Biochemist: The target is an HMA domain-containing protein from Pseudomonadota, possibly just one domain of it: MPTTTLVITGMQSDDCLRTVMNAIQDLPCIGYVDVSMTTGEATIEHTPMVSEGDIRAAIEGAGFPTK

The starting design is a 94-residue minibinder: SESLRKELAEKKKEYARLYKIVTEEIKKSGLSSEVKEKLEAVIDDLSNPTALQEALRAMEKEGRSERNKELKYNILELASIKYEIKQLEAAINQ

Modelled complex:
């Protein structure tokens, strides 16, 4: 299963993390998701039917820039 | 080309193996008959991401057991292999 890695910035609290997790998991066909509050590093397992661009758009749409 | 056809054959073999595992897991699961029917229908037509997501969410509403998490992963892997098979078939036919 494809894996996307990226860095999320601007997460300052557990509420931010929950918002980011909800935004990612609202996408179709998302499997495993791990997000570090400390580093902002995110690892997302998904199908090829979802792109890295789709994931970035969901996170950025929730208010958090990505790298 | 011969390389693409070999890769396609290997992916089809992988798909068939996992499809059998997934169908057995659905059959032996403790899920309701309604959810089992949704899952069985969706694994026979993995081209619709919305239908796949709806079936997986229905499954998760009945429990978040480790067995259900493994079943979700296997269904998503099956969908990924099916997508790869379609891409290989398109590449061979162009």
């Amino acid at each position: 299963m494809p894996t996307t890695t990226l860095v999320i910035t601007g997460m300052q609290s557990d509420d931010c993390l929950r918002t980011v997790m909800n935004a990612i998991q609202d996408l179709p066909c998302i499997g495993y998701v791990d997000v570090s509050m400390t580093t902002g590093e995110a690892t997302i397992e998904h199908t090829p039917m979802v792109s890295e661009g789709d994931i970035r758009a969901a996170i950025e749409g929730a208010g958090f820039p990505t790298k | 080309s011969e390389s693409l056809r070999k890769e396609l054959a290997e992916k089809k073999k992988e798909y068939a193996r996992l499809y059998k595992i997934v169908t057995e897991e659905i059959k032996k699961s403790g899920l309701s008959s309604e959810v089992k029917e949704k899952l069985e229908a969706v694994i026979d037509d993995l081209s619709n991401p919305t239908a796949l997501q709806e079936a997986l969410r229905a499954m998760e509403k009945e429990g978040r057991s480790e067995r259900n998490k493994e079943l979700k992963y296997n269904i998503l892997e099956l969908a990924s292999i099916k997508y790869e098979i379609k891409q290989l078939e398109a590449a061979i036919n162009q």

How does it sit on the target?

Structural biologist: It has no reliably predicted placement. All the structures and outcomes we discuss are computed predictions, not measurements.

Biochemist: Each round mutates the parent, the best binder so far. What does P49F+Y73L+L76F+S80N do?

Structural biologist: It ranks worse. Binder helix 3 trades a proline for an aromatic ring, while helix 4 loses one ring, gains another and acquires an amide. Neither design has a dependable pose, so contacts cannot explain the drop.

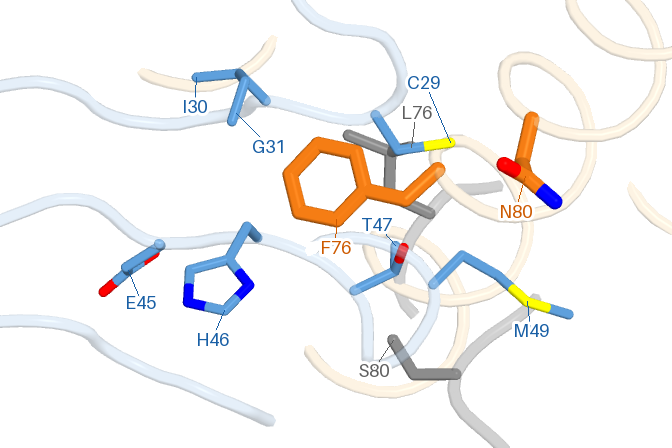
L76F and S80N near target C29, I30, G31 and T47, with old side chains gray, new ones orange and target residues blue. The close-ups each come from a single predicted structure, whose polar contacts are dashed; some don't hold up in repeat predictions, and the text doesn't count them.

Biochemist: And L76A+A79W?

Structural biologist: That also ranks worse. It shifts hydrophobic bulk about one turn along helix 4, from position 76 to 79, and the binder's placement remains uncertain.

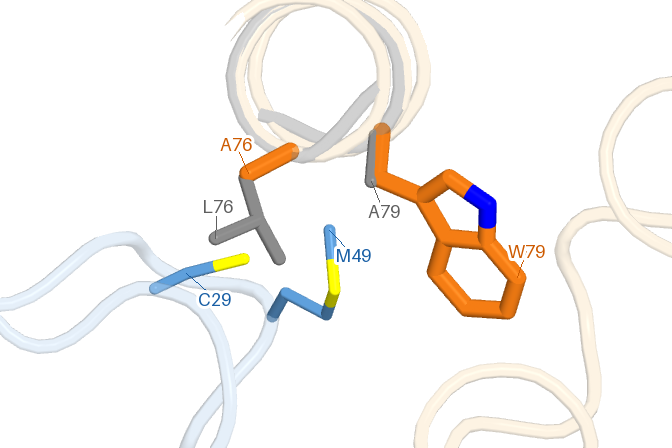
L76A and A79W near target C29 and M49, with the old binder laid onto the new pose.

Biochemist: What about R57H+L76M+E77V+Y83V?

Structural biologist: It ranks worse than the parent. Helix 3 loses an arginine, and helix 4 gains a flexible methionine and two valines. Valine tends to suit helices poorly, but without a trustworthy pose that is only a guess at the cause.

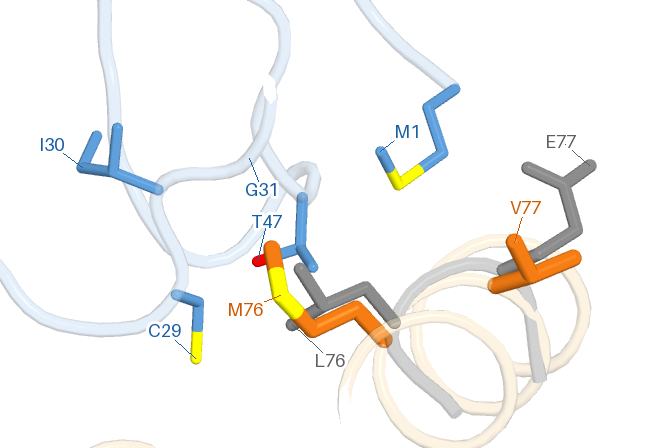
L76M and E77V near target M1, C29, I30, G31 and T47.

Biochemist: How does R57K+L76V+E77Y+A79Q fare?

Structural biologist: Worse, so the starting design remains the parent. Binder position 57 stays positive, 76 shrinks, 77 turns aromatic and 79 becomes larger and polar. There are no reliable contacts to interpret.

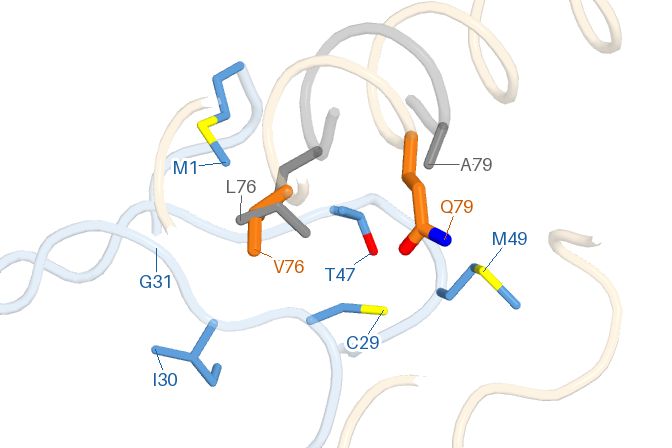
L76V and A79Q near target M1, C29, T47 and M49.

Biochemist: What happens with Q53H+S80T?

Structural biologist: It ranks better and becomes the parent. A well-defined pose appears, with H53 on helix 3 resting against target P28, and T80 on helix 4 against target P48. A flat histidine ring and threonine's extra methyl are both plausible partners for proline rings, though neither mutation can take the credit alone.

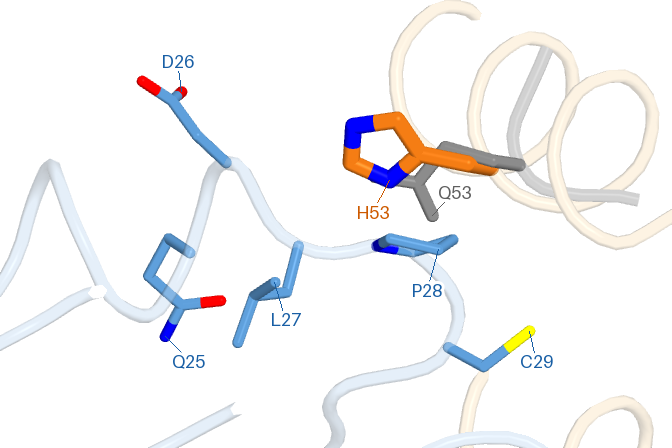
Q53H beside target Q25, D26, L27, P28 and C29.

Biochemist: On that parent, what does L76R+Y83F do?

Structural biologist: It ranks far worse. In the parent, binder L76 nestles among target M1, C29 and T47, while binder Y83 lies against target P48 and M49. The variant has no clear placement. A charge in that largely nonpolar patch is a likely cause, although losing the tyrosine hydroxyl may contribute.

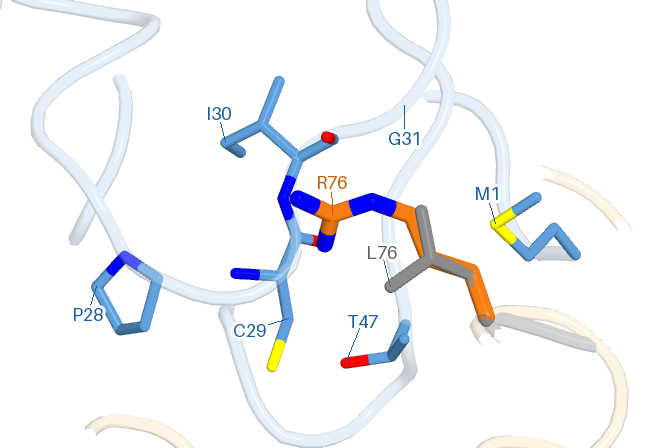
L76R near target M1, C29 and T47, with the variant laid onto the parent's pose.

Biochemist: And P49I+R57A+L76G+A79E?

Structural biologist: This ranks far worse too, and the pose becomes uncertain. In the parent, P49 meets target P28 and M49, R57 forms a salt bridge with target D26, and A79 grazes target M49. All three change, and glycine removes the L76 side chain while probably loosening the helix, so several losses may add up.

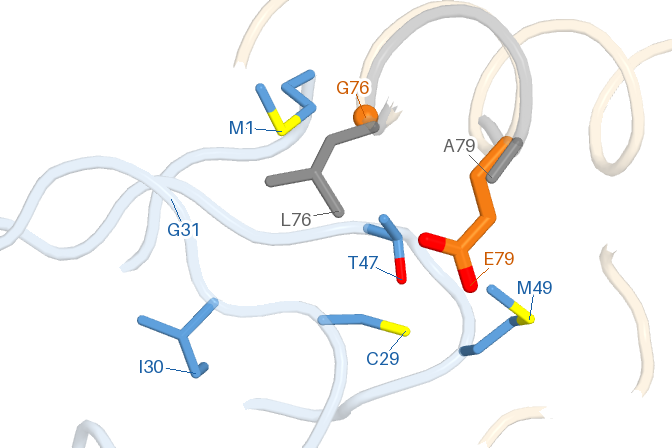
L76G and A79E near target M1, C29, T47 and M49, with the variant laid onto the parent's pose.

Biochemist: What comes of L52A+L76F?

Structural biologist: The pair ranks worse, with no dependable placement. Both binder leucines contact target C29 in the parent. Alanine may be too short to reach it, and phenylalanine may be too bulky for the space leucine fills.

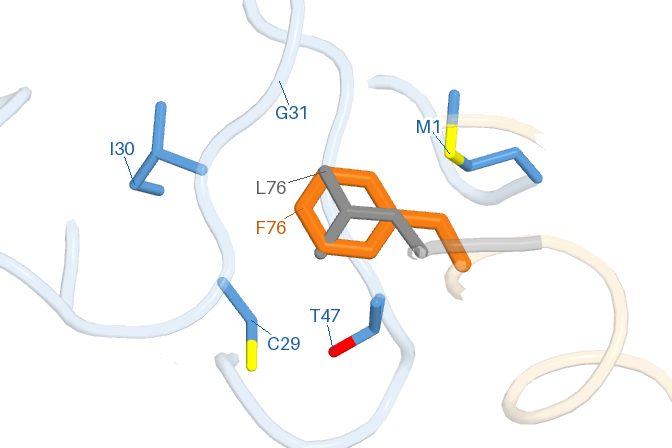
L76F near target M1, C29, I30, G31 and T47.

Biochemist: How about L52Q+H53M?

Structural biologist: It ranks worse, and the binder no longer settles clearly. A polar amide replaces the leucine against target C29, and a flexible chain replaces the ring against target P28. Either could spoil the fit to that loop.

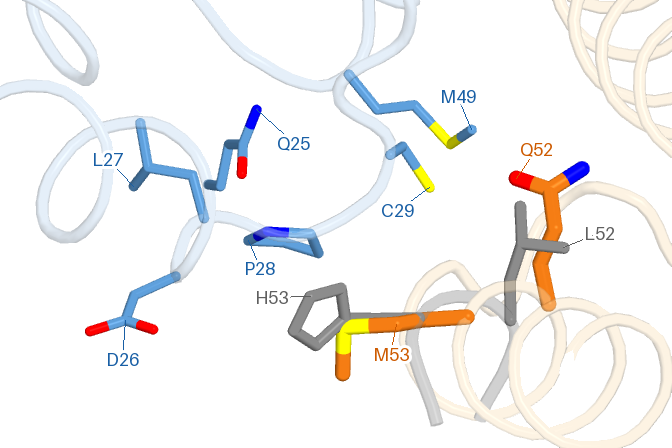
H53M and L52Q near target D26, P28, C29 and M49.

Biochemist: What does S3A+Y73F give?

Structural biologist: It ranks about the same, so the parent stays. Binder position 3 makes no lasting target contact either way. F73 leans on target M1 as the tyrosine does, suggesting that the hydroxyl is dispensable.

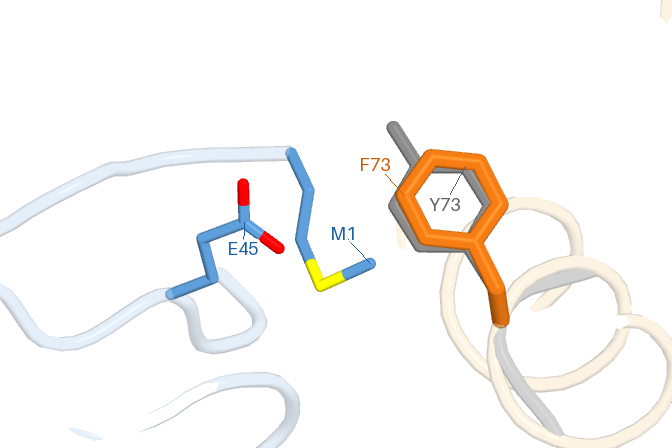
Y73F beside target M1 and E45.

Biochemist: And L46A+L76M?

Structural biologist: That ranks worse and leaves the pose unresolved. L46, in a binder loop, only brushes target M49, whereas L76 sits firmly against target M1, C29 and T47. Methionine is also hydrophobic, so leucine's branched shape may matter, but the loop mutation could be responsible too.

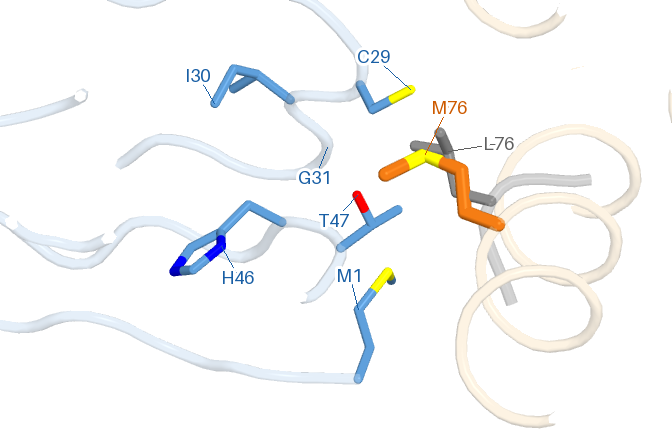
L76M near target M1, C29, H46 and T47.

Biochemist: What about L46K+A79N?

Structural biologist: Far worse is how it ranks, without a reliable pose. Both original binder residues are nonpolar and lie at the edge of target M49. Slight as those contacts are, a charge and an amide may be poor neighbours for methionine.

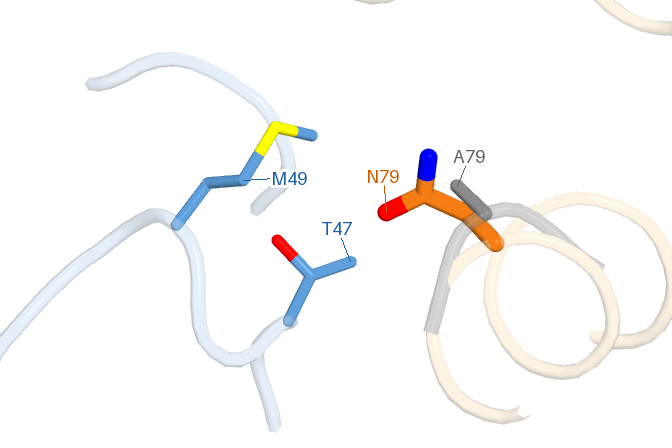
A79N beside target T47 and M49.

Biochemist: How does K72R+A79E compare?

Structural biologist: It ranks worse, and its placement is unclear. Binder K72 donates a hydrogen bond to the backbone of target I30 in the parent. Arginine keeps the charge but may not match the geometry, while glutamate brings a charge to the position beside target M49.

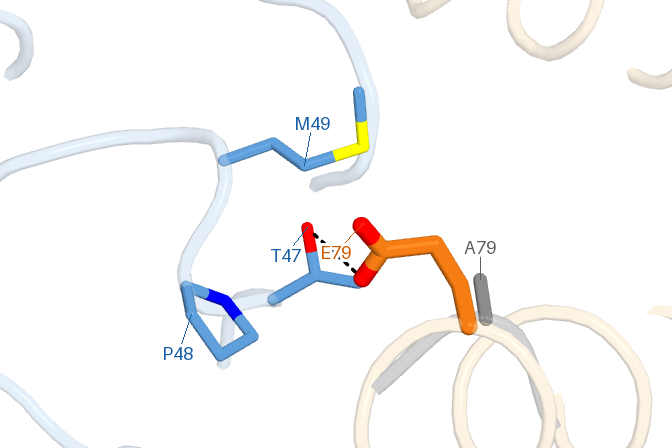
A79E beside target T47, P48 and M49.

Biochemist: What happens with R57V+E77N?

Structural biologist: The ranking is essentially unchanged, and the parent is retained. Valine gives up the salt bridge to target D26, while N77 hydrogen-bonds to the backbone of target M1, as E77 does. I infer that neither the bridge nor the charge at 77 is essential.

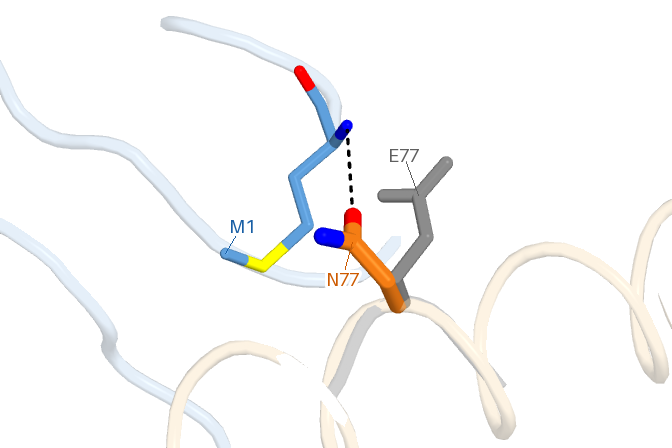
E77N beside target M1.

Biochemist: And S47T+Y73H?

Structural biologist: This ranks better, and both mutations carry forward. Binder loop position 47 has no persistent target contact before or after, and H73 keeps a ring against target M1. The smaller, more polar ring may suit the target's chain end, but the contacts do not explain the gain.

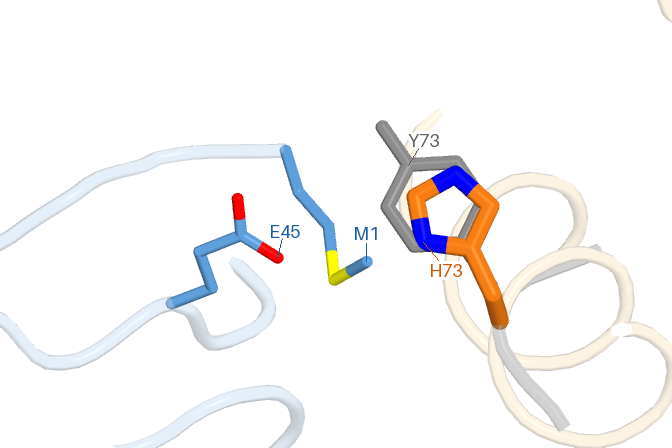
Y73H beside target M1 and E45.

Biochemist: What does Y15F+T50Q do?

Structural biologist: It ranks better, giving a new parent. Position 15, on helix 1, stays out of the interface. On helix 3, Q50 just reaches target P28, where threonine has no steady contact. Glutamine also generally favors helices more than threonine, so the benefit might lie partly within the binder.

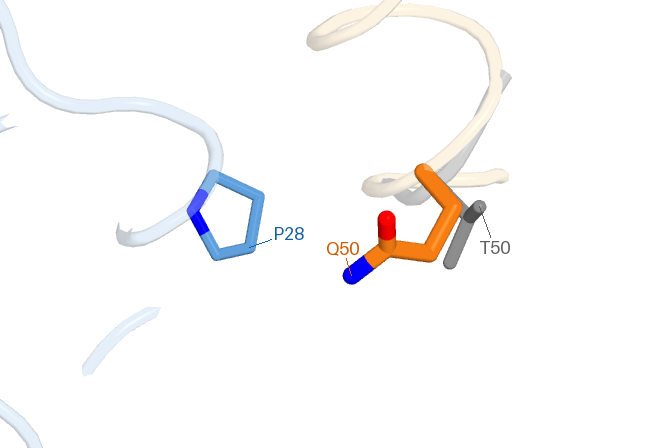
T50Q beside target P28.

Biochemist: How about E2P+A51L+L52I+R57K?

Structural biologist: It ranks far better, and all four are kept. In this parent, L52 only skims target C29 and M49, whereas I52 sits snugly against C29. Binder R57 by now merely grazes target D26, as does K57, and positions 2 and 51 make no regular target contact. Isoleucine branches closer to the backbone and may fit C29 better, but this round does not isolate it.

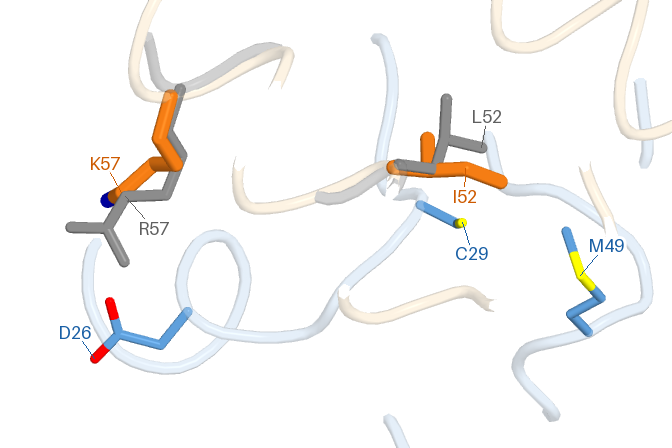
L52I and R57K near target D26, C29 and M49.

Biochemist: What comes of I52L+H53Q+K57N+T80D?

Structural biologist: The set ranks far worse and loses its clear pose. It undoes the isoleucine against target C29 and removes H53, which here lies against target D26 and P28 and hydrogen-bonds to the D26 backbone. It also puts a charge where T80 meets target P48. Any of these seems likelier to matter than the faint contact of binder K57.

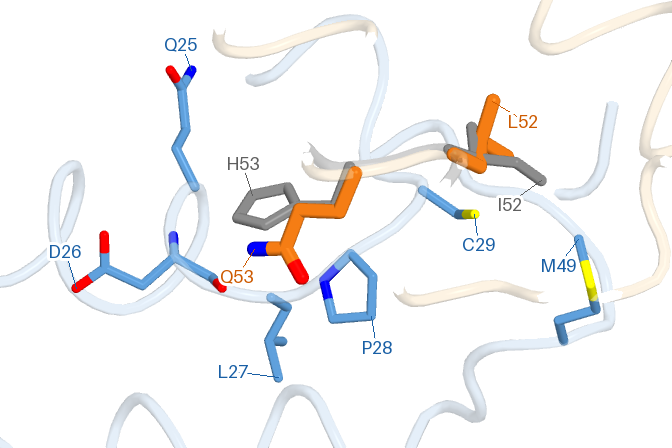
H53Q and I52L near target D26, P28, C29 and M49, with the variant laid onto the parent's pose.

Biochemist: And E24G+K69R?

Structural biologist: It ranks about level with the parent and is not kept. Neither position, on binder helices 1 and 4 respectively, engages the target consistently before or after.

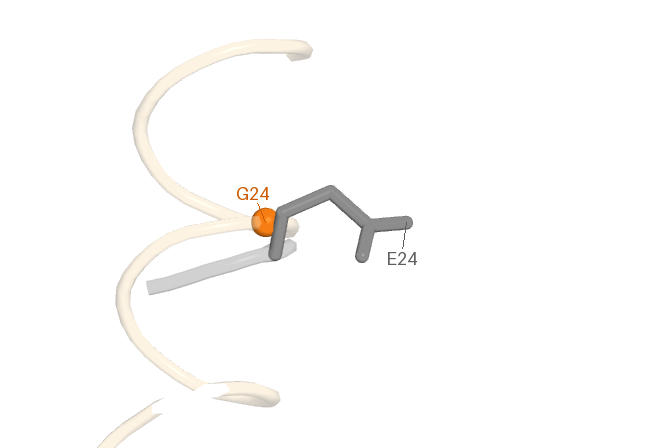
E24G, with no target residue close enough to be drawn.

Biochemist: Which design is best overall?

Structural biologist: The one carrying E2P+Y15F+S47T+T50Q+A51L+L52I+Q53H+R57K+Y73H+S80T. It ranks far better than the start and has a confidently predicted interface.

Its sequence is: SPSLRKELAEKKKEFARLYKIVTEEIKKSGLSSEVKEKLEAVIDDLTNPQLIHEALKAMEKEGRSERNKELKHNILELATIKYEIKQLEAAINQ

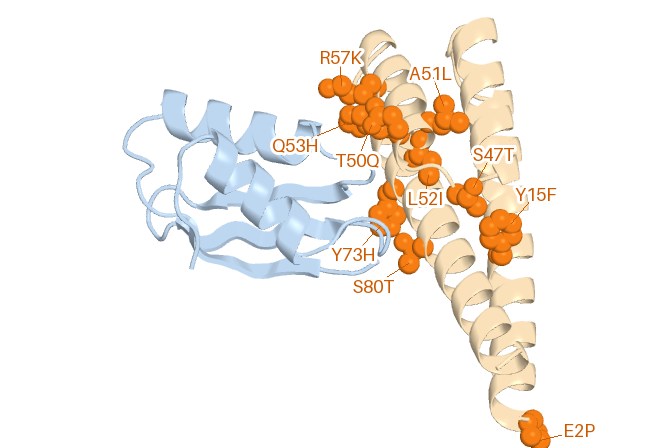
The final complex, with the target pale blue, the binder pale orange and side chains that differ from the start as orange spheres.

Biochemist: So what does this target want from a binder?

Structural biologist: The predictions favor close, largely nonpolar packing against its loops, supported by hydrogen bonds to its backbone. On binder helix 3, that means P49 against target P28 and M49, a branched hydrophobe such as I52 against target C29, and H53, a hydrogen-bonding ring, against target D26 and P28.

On helix 4, they favor L76 among target M1, C29 and T47, a small uncharged T80 against target P48, and aromatic Y83 over target P48 and M49. Binder K72 bonds to the backbone of target I30. Target M1 takes a ring at binder position 73 and a hydrogen-bonding partner, glutamate or asparagine, at 77. A salt bridge to target D26 appears optional.

The predictions argue against replacing L76, since every variant that does so ranks worse, though always alongside other mutations. With the same caveat, they disfavor a small or polar residue at binder position 52, losing H53, and introducing charges at 46, 79 or 80, near target P48 and M49.